Biochemist: A proline in a surface loop marks this site on the target, a bulb-type lectin domain-containing protein from Percomorphaceae. The binder is a nanobody, numbered sequentially along its chain.

Target sequence: MSKSFISTNQELRRGDSLVSNNGDCKAVFQDDGNFVLYMLIPVSKWIPVWASNTVGPNPYRLILQADTNLVIYDKTYNPVWASGNYDPKGGHQRMRLTLTDDAKLQVEDDAKPIWCNGCRL

Starting nanobody: QVQLQESGGGLVQAGGSLRLSCAASGYLFGALAEGWYRQAPGKEREFVAAILNTGGTHYADSVKGRFTISRDNAKNTVYLQMNSLKPEDTAVYYCAAPDFGDGRKDYWGQGTQVTVSS

The two are predicted to dock like this:
């Protein structure tokens, strides 16, 4: 069963996805290492509308961290991509990475959006 | 109450060009994505091209390099420039956009005929 979010310290691995509540958007951590947001357009066609651009053998896990950063790591925990939000104090335990019905991928801290994939907050 | 109206279709010889227009009225059409689709007699409607609110474009393999989608936001109009037309491009061309509301509803124009003679 696919879900529209992950919470603090949860992760996505290759093959995992988020699906918006209406089913018309999906964010896929692909087997090629890229994390890609797709939107359904007419004639049942999925088109990519955003990507991490991390194609390669190394990207392994995507983690929503308690320092508010969203990070893709390789198997040895070297970062290969990050959202770039960062609170050095850490301790943010009530966060979500949410895929909305209108194709926004956003990090929420205690229900307040703090990062979005190129969209306005 | 979104309404889409295509124009610019017609009869053209192989190798020729046409420019289709899709004028939108009512709220919103350019918010996320707008696209062109086509349906030849006896075939299913197929994707041709899409343009995102970010300016990104996507094309069917069969038209890539020959067709160009563009948008004029001031006129609420999306264009499809079709060059190097082939008889296989003969179809009714539709513009459309998805509505991601509850119960997903796509908005479609009425279509414009493009006929490419050999």
């Amino acid at each position: 069963m696919s879900k529209s979010f992950i919470s603090t310290n949860q992760e996505l691995r290759r093959g995992d996805s988020l699906v918006s509540n209406n089913g018309d958007c999906k964010a896929v951590f692909q087997d090629d290492g890229n994390f890609v947001l797709y939107m359904l357009i007419p004639v049942s066609k999925w088109i990519p509308v955003w990507a991490s651009n991390t194609v390669g053998p190394n990207p392994y896990r995507l983690i929503l961290q308690a320092d508010t950063n969203l990070v893709i790591y390789d198997k040895t925990y070297n970062p290969v991509w990050a959202s770039g939000n960062y609170d050095p104090k850490g301790g943010h335990q009530r966060m979500r990475l949410t895929l909305t019905d209108d194709a926004k991928l956003q990090v929420e801290d205690d229900a307040k959006p703090i990062w979005c994939n190129g969209c306005r907050l | 109450q979104v309404q889409l109206q295509e124009s610019g279709g017609g009869l053209v010889q192989a190798g020729g060009s046409l420019r289709l227009s899709c004028a939108a009225s009512g709220y919103l059409f350019g918010a996320l994505a707008e696209g062109w689709y086509r349906q030849a007699p006896g075939k299913e409607r197929e994707f041709v091209a899409a343009i995102l609110n970010t300016g990104g474009t996507h094309y069917a393999d069969s038209v890539k390099g020959r067709f160009t989608i563009s948008r004029d936001n001031a006129k609420n109009t999306v264009y499809l420039q079709m060059n190097s037309l082939k008889p296989e491009d003969t179809a009714v061309y539709y513009c459309a956009a998805p509505d991601f509301g509850d119960g997903r509803k796509d908005y479609w124009g009425q279509g414009t005929q493009v006929t490419v003679s050999s």

How do they meet?

Structural biologist: Every structure and every verdict on binding here comes from prediction, with nothing measured. That proline, the target's P42, sits against the binder's framework residues Y37 and W108 and its CDR3 residues P98 and D106. The binder's L32 and F100 cover the target's M39, and the binder's R104 forms a salt bridge with the target's D24. Framework F47 meets the target's I41 and K45, while CDR2 lies along the target strand from I47 to V49.

Biochemist: The first variant changes K to R at position 105, in CDR3. How does it fare?

Structural biologist: It ranks far lower than the starting design. The binder's K105 has no consistent contact with the target, and with arginine there is no reliable model of the complex. The positive charge is preserved, and the contacts offer no explanation.

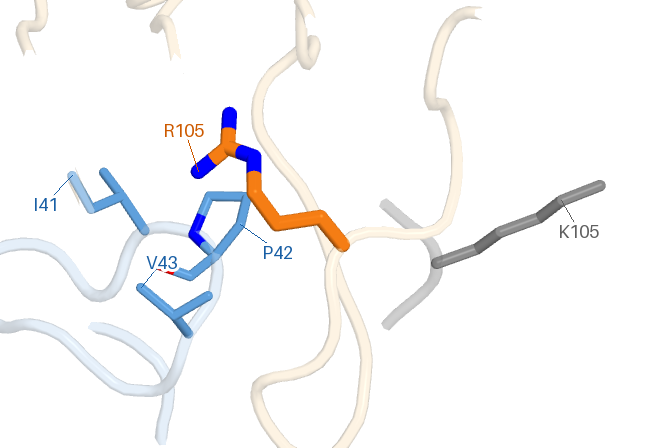
K to R at position 105, overlaid on the earlier pose near target I41, P42 and V43, with old side chains gray, new ones orange and target residues blue. Throughout, dashed lines are the polar contacts of just the one model drawn; the discussion ignores those that don't recur across predictions.

Biochemist: What about L to I at position 52, in CDR2, with R to K at position 104, in CDR3?

Structural biologist: That pair ranks much lower. The binder's L52 rests on the target's V49, while R104 pairs with the target's D24 and hydrogen bonds to its L40 backbone. The variant has no dependable pose. Isoleucine branches closer to the backbone, and lysine lacks arginine's broad array of hydrogen bond donors, so either could be responsible.

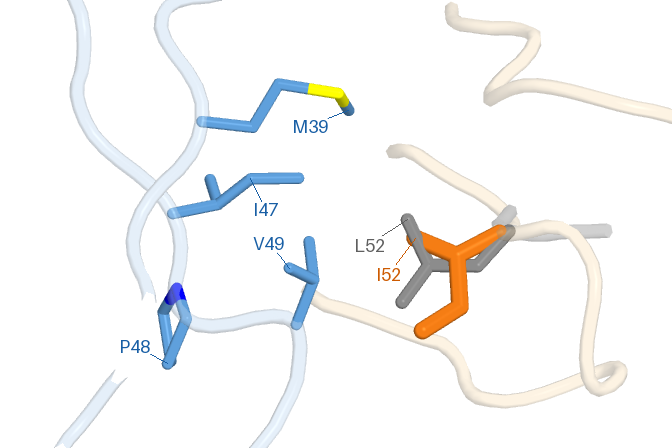
L to I at position 52, overlaid on the earlier pose beside target M39, I47, P48 and V49.

Biochemist: And N to K at position 53, in CDR2?

Structural biologist: Far lower than the start. The binder's N53 makes no lasting contact with the target, so no lost interaction accounts for the uncertain placement of the lysine variant.

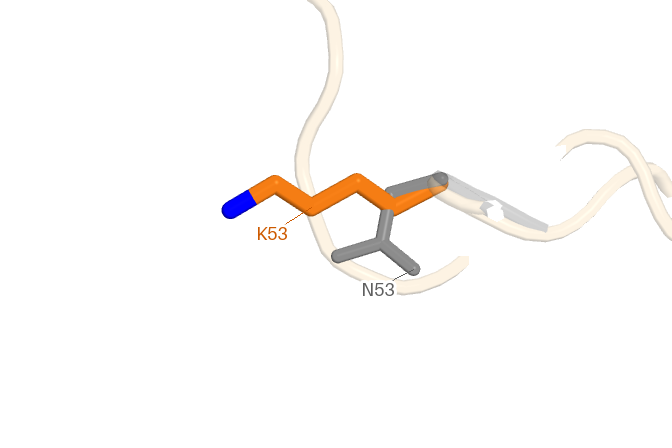
N to K at position 53, overlaid on the earlier pose, with no target residue near enough to draw.

Biochemist: In CDR1, what does A to V at position 31 do?

Structural biologist: The ranking drops sharply. The binder's A31 does not engage the target steadily either, yet adding two methyl groups leaves the complex unresolved. The contacts do not say why.

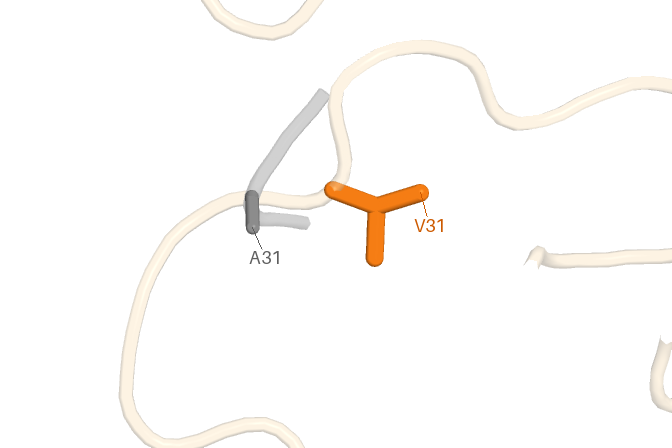
A to V at position 31, overlaid on the earlier pose, with no target residue within drawing range.

Biochemist: How about F to L at position 100, in CDR3?

Structural biologist: It also ranks far lower. The binder's F100 lies against the target's D24 and M39, and its backbone hydrogen bonds to the target's N22. Leucine yields no trustworthy pose. It is still hydrophobic, so I infer that the ring's size or flat face matters beside the methionine.

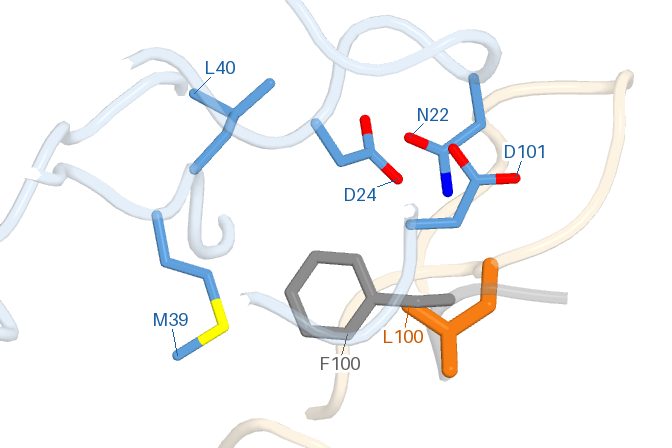
F to L at position 100, with target N22, D24, M39, L40 and D101.

Biochemist: Then L to K at position 32, in CDR1?

Structural biologist: This variant falls well below the start. The binder's L32 makes a nonpolar contact with the target's M39, and with lysine the nanobody finds no clear position. Placing a charge against that greasy side chain may be costly.

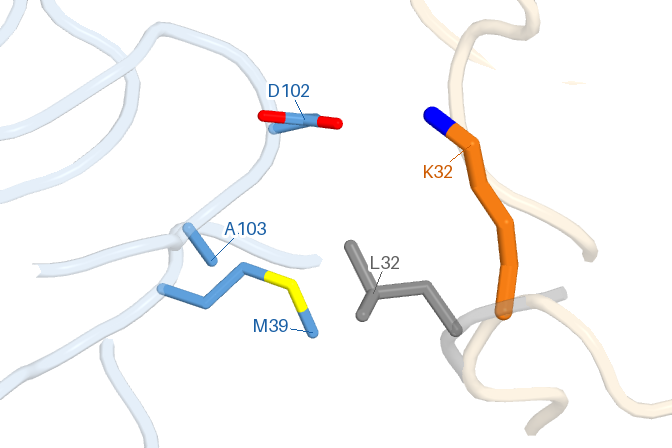
L to K at position 32, overlaid on the earlier pose near target M39, D102 and A103.

Biochemist: Suppose it is L to Y at position 32, together with L to T at position 52?

Structural biologist: Much lower again. The two binder leucines cover the target's M39 and V49, respectively, and replacing both leaves no convincing complex. Tyrosine is bulkier and threonine is smaller, and each adds a hydroxyl. Either might spoil a nonpolar fit, but their effects cannot be separated.

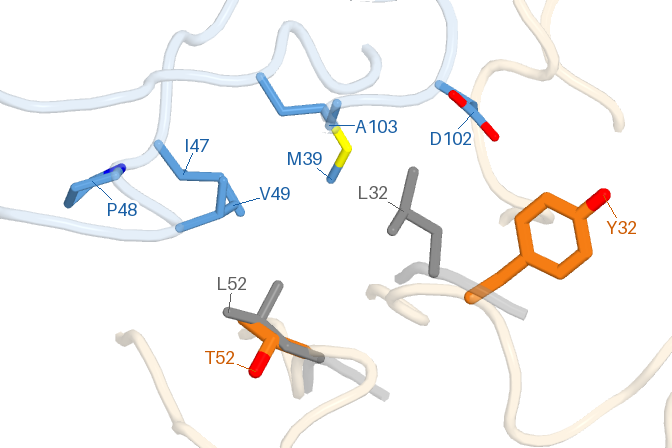
L to Y at position 32 and L to T at position 52, overlaid on the earlier pose near target M39, V49 and D102.

Biochemist: What happens with A to L at position 97, at the base of CDR3?

Structural biologist: It ranks far below the starting design. The binder's A97 has no regular partner on the target, and the leucine variant cannot be placed with confidence. Any effect may be indirect, through the shape of the loop.

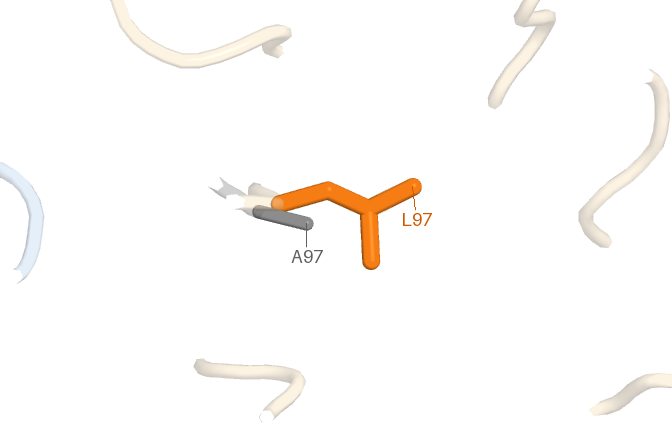
A to L at position 97, overlaid on the earlier pose, with no target residue close enough to show.

Biochemist: And L to K at position 32 combined with F to H at position 100?

Structural biologist: The combination ranks far lower. Both binder side chains that cover the target's M39 become more polar, and no reliable pose emerges. The lysine does that by itself, so this says little about histidine.

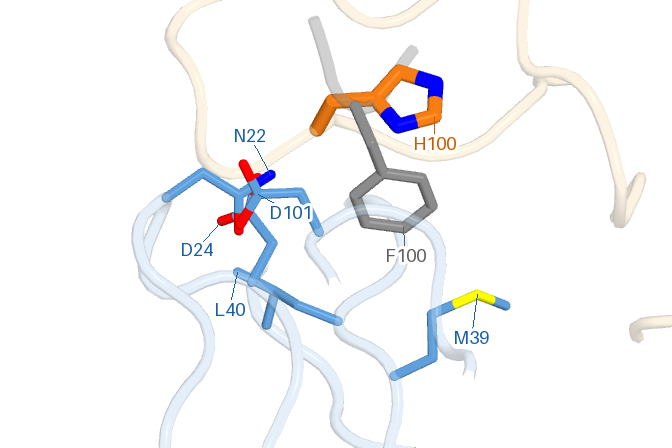
F to H at position 100, overlaid on the earlier pose beside target N22, D24, M39, L40 and D101.

Biochemist: What about A to G at position 97?

Structural biologist: Another steep fall in rank. There is no steady target contact to lose, yet the docking becomes uncertain. With both a larger and a smaller residue faring poorly, alanine may be the right size to support the binder's CDR3, glycine leaving it too loose and leucine crowding it.

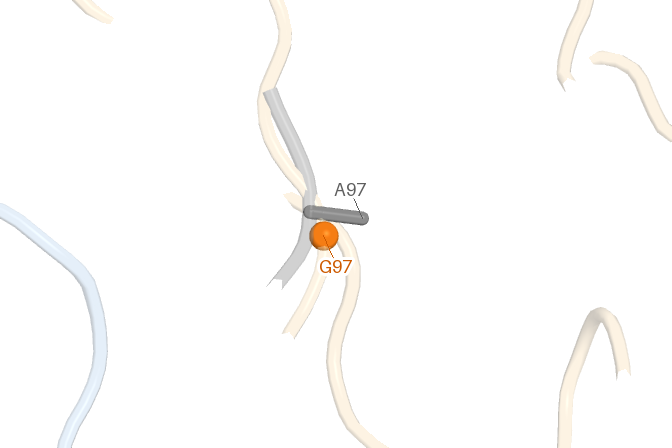
A to G at position 97, with no target residue near enough to draw.

Biochemist: How does A to L at position 97 do alongside R to H at position 104?

Structural biologist: It ranks much lower, without a credible pose. Histidine is shorter than arginine and mostly uncharged, so it would be a poor substitute in the salt bridge to the target's D24. But the leucine alone causes a similar fall, so histidine cannot be singled out.

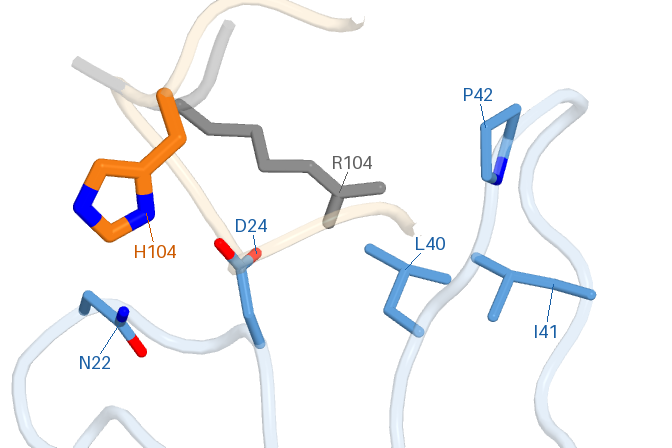
R to H at position 104, overlaid on the earlier pose near target N22, D24, L40, I41 and P42.

Biochemist: Take P to F at position 98 with K to R at position 105, both in CDR3.

Structural biologist: This variant ranks higher and becomes the current lead, carrying both mutations forward. The binder's P98 touches only the target's P42, whereas F98 reaches I41 as well. R105, like the lysine, has no stable contact. The binder's Y37 gains a hydrogen bond to the P42 backbone, although its D106 loses contact with P42 and its R104 no longer packs against the target's D24.

An aromatic ring suits a patch of proline and isoleucine, which makes F98 a plausible contributor. Still, it is never tested alone, so the gain belongs to the pair.

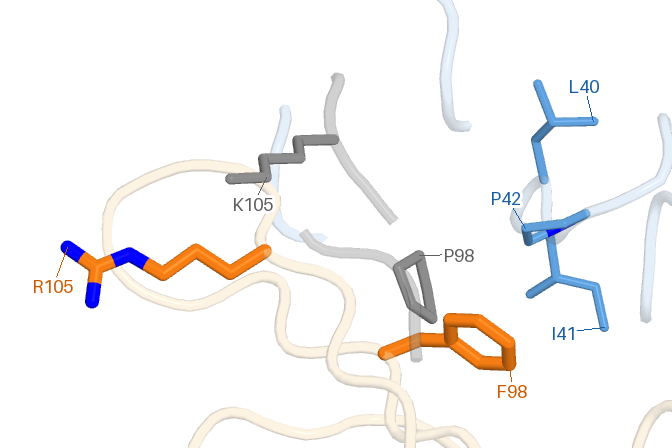
P to F at position 98 and K to R at position 105, with target L40, I41 and P42.

Biochemist: On that background, what does H to D at position 58 do, in CDR2?

Structural biologist: It ranks about level with the current lead, which stays as it is. The binder's H58 lies against the target's I47 and P48, while aspartate holds no steady contact and the pose shifts. The binder's L32 leaves the target's M39, and its Y37 loses both the packing and the hydrogen bond at P42. Instead, the binder's L28 meets the target's C119 and R120, and its A31 meets G118. A similar rank therefore does not show that aspartate suits the original site.

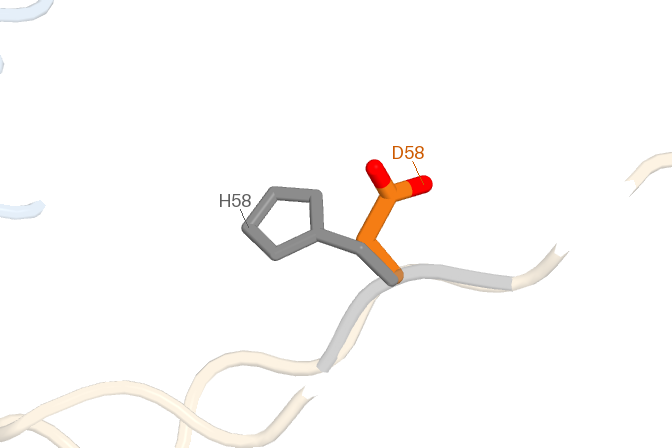
H to D at position 58, with the old binder laid onto the new pose and no target residue close enough to draw.

Biochemist: And N to K at position 53, made on the current lead?

Structural biologist: It ranks higher, so K53 is kept. Neither asparagine nor lysine touches the target consistently, which leaves the gain unexplained. The same mutation ranks far lower on the starting design, so its effect appears to depend on the rest of the binder.

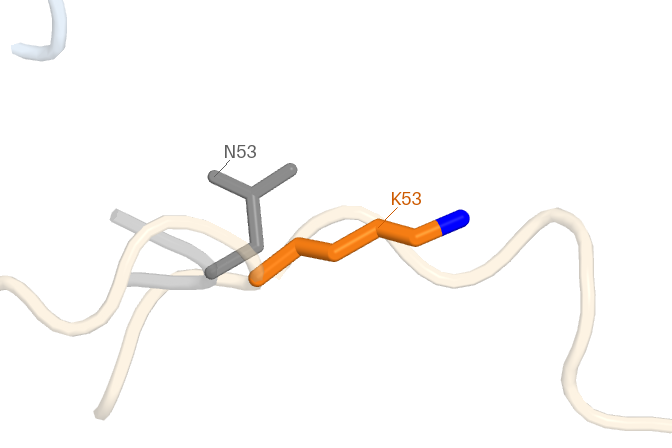
N to K at position 53, with no target residue within drawing range.

Biochemist: What about G to L at position 101 with R to L at position 104, both in CDR3?

Structural biologist: That ranks far lower than the current lead. The backbone of the binder's G101 hydrogen bonds to the target's N22 and to its D101 backbone, and R104 links to the target's D24 and L40. With two leucines, no firm pose remains. Leucine cannot make a salt bridge, and it may also forbid a bend that glycine allows, so either mutation could be to blame.

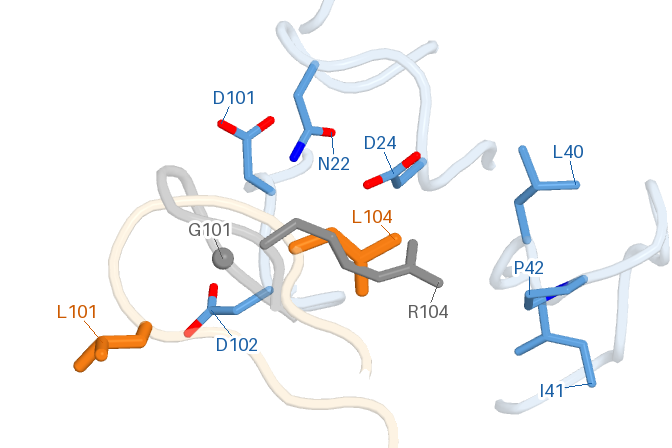
G to L at position 101 and R to L at position 104, overlaid on the earlier pose near target N22, D24, L40 and D101.

Biochemist: And A to V at position 31, on the current lead?

Structural biologist: The ranking rises, and V31 is carried forward. Neither alanine nor valine makes a steady target contact. Elsewhere, the binder's F100 loses its contacts with the target's D24 and I41, and its G101 loses the backbone bond to the target's D101. None of that explains a gain, and since this mutation ranks far lower on the starting design, the background again seems to matter.

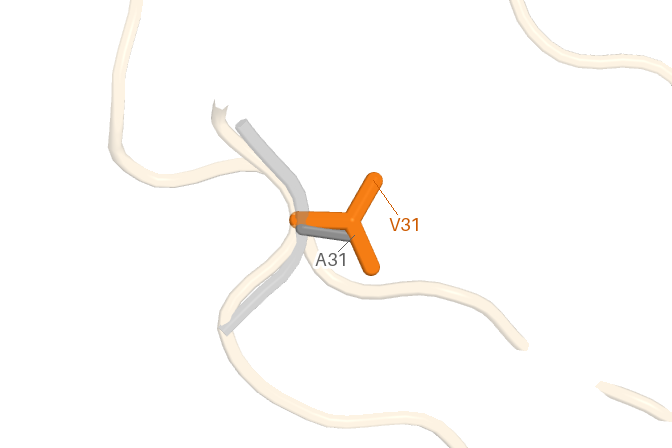
A to V at position 31, with no target residue close enough to show.

Biochemist: Which design comes out best overall?

Structural biologist: That one, with V31, K53, F98 and R105. It ranks far higher than the start, and its interface is predicted with confidence.

Final nanobody: QVQLQESGGGLVQAGGSLRLSCAASGYLFGVLAEGWYRQAPGKEREFVAAILKTGGTHYADSVKGRFTISRDNAKNTVYLQMNSLKPEDTAVYYCAAFDFGDGRRDYWGQGTQVTVSS

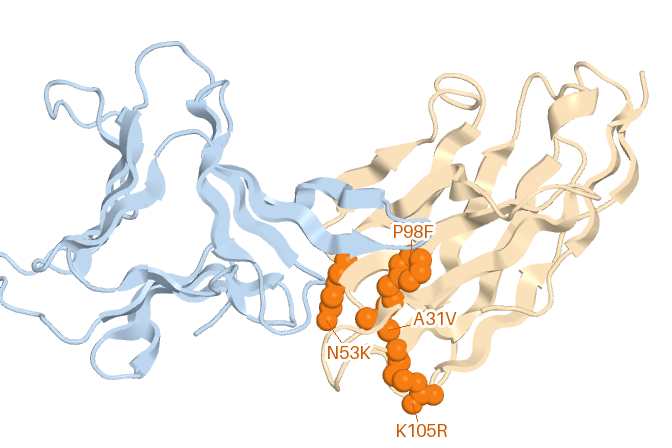
The whole final complex, with the target pale blue, the binder pale orange and side chains that differ from the start as orange spheres.

Biochemist: So what does this target want from a binder?

Structural biologist: The predictions favor aromatic side chains around the target's I41 and P42, supplied by the binder's Y37, F47, F98 and W108, with D106 also against the proline. At the target's M39 they favor nonpolar cover from the binder's L32 and F100. Both also touch the target's D102, and F100 reaches its C25.

The binder's R104 provides a long, positive side chain that bridges to the target's D24 and bonds to its L40 backbone. Along the target's I47 to V49, the binder's L52 packs against V49, and its H58 packs against I47 and P48 and bonds to the P48 backbone. The case for R104 and L52 rests mainly on these contacts, since neither is mutated alone.

On the starting design, the predictions disfavor lysine at binder position 32, leucine at 100, and leucine or glycine at 97. They favor V31, K53 and R105 only in combination with other mutations, so these are not general preferences of the target.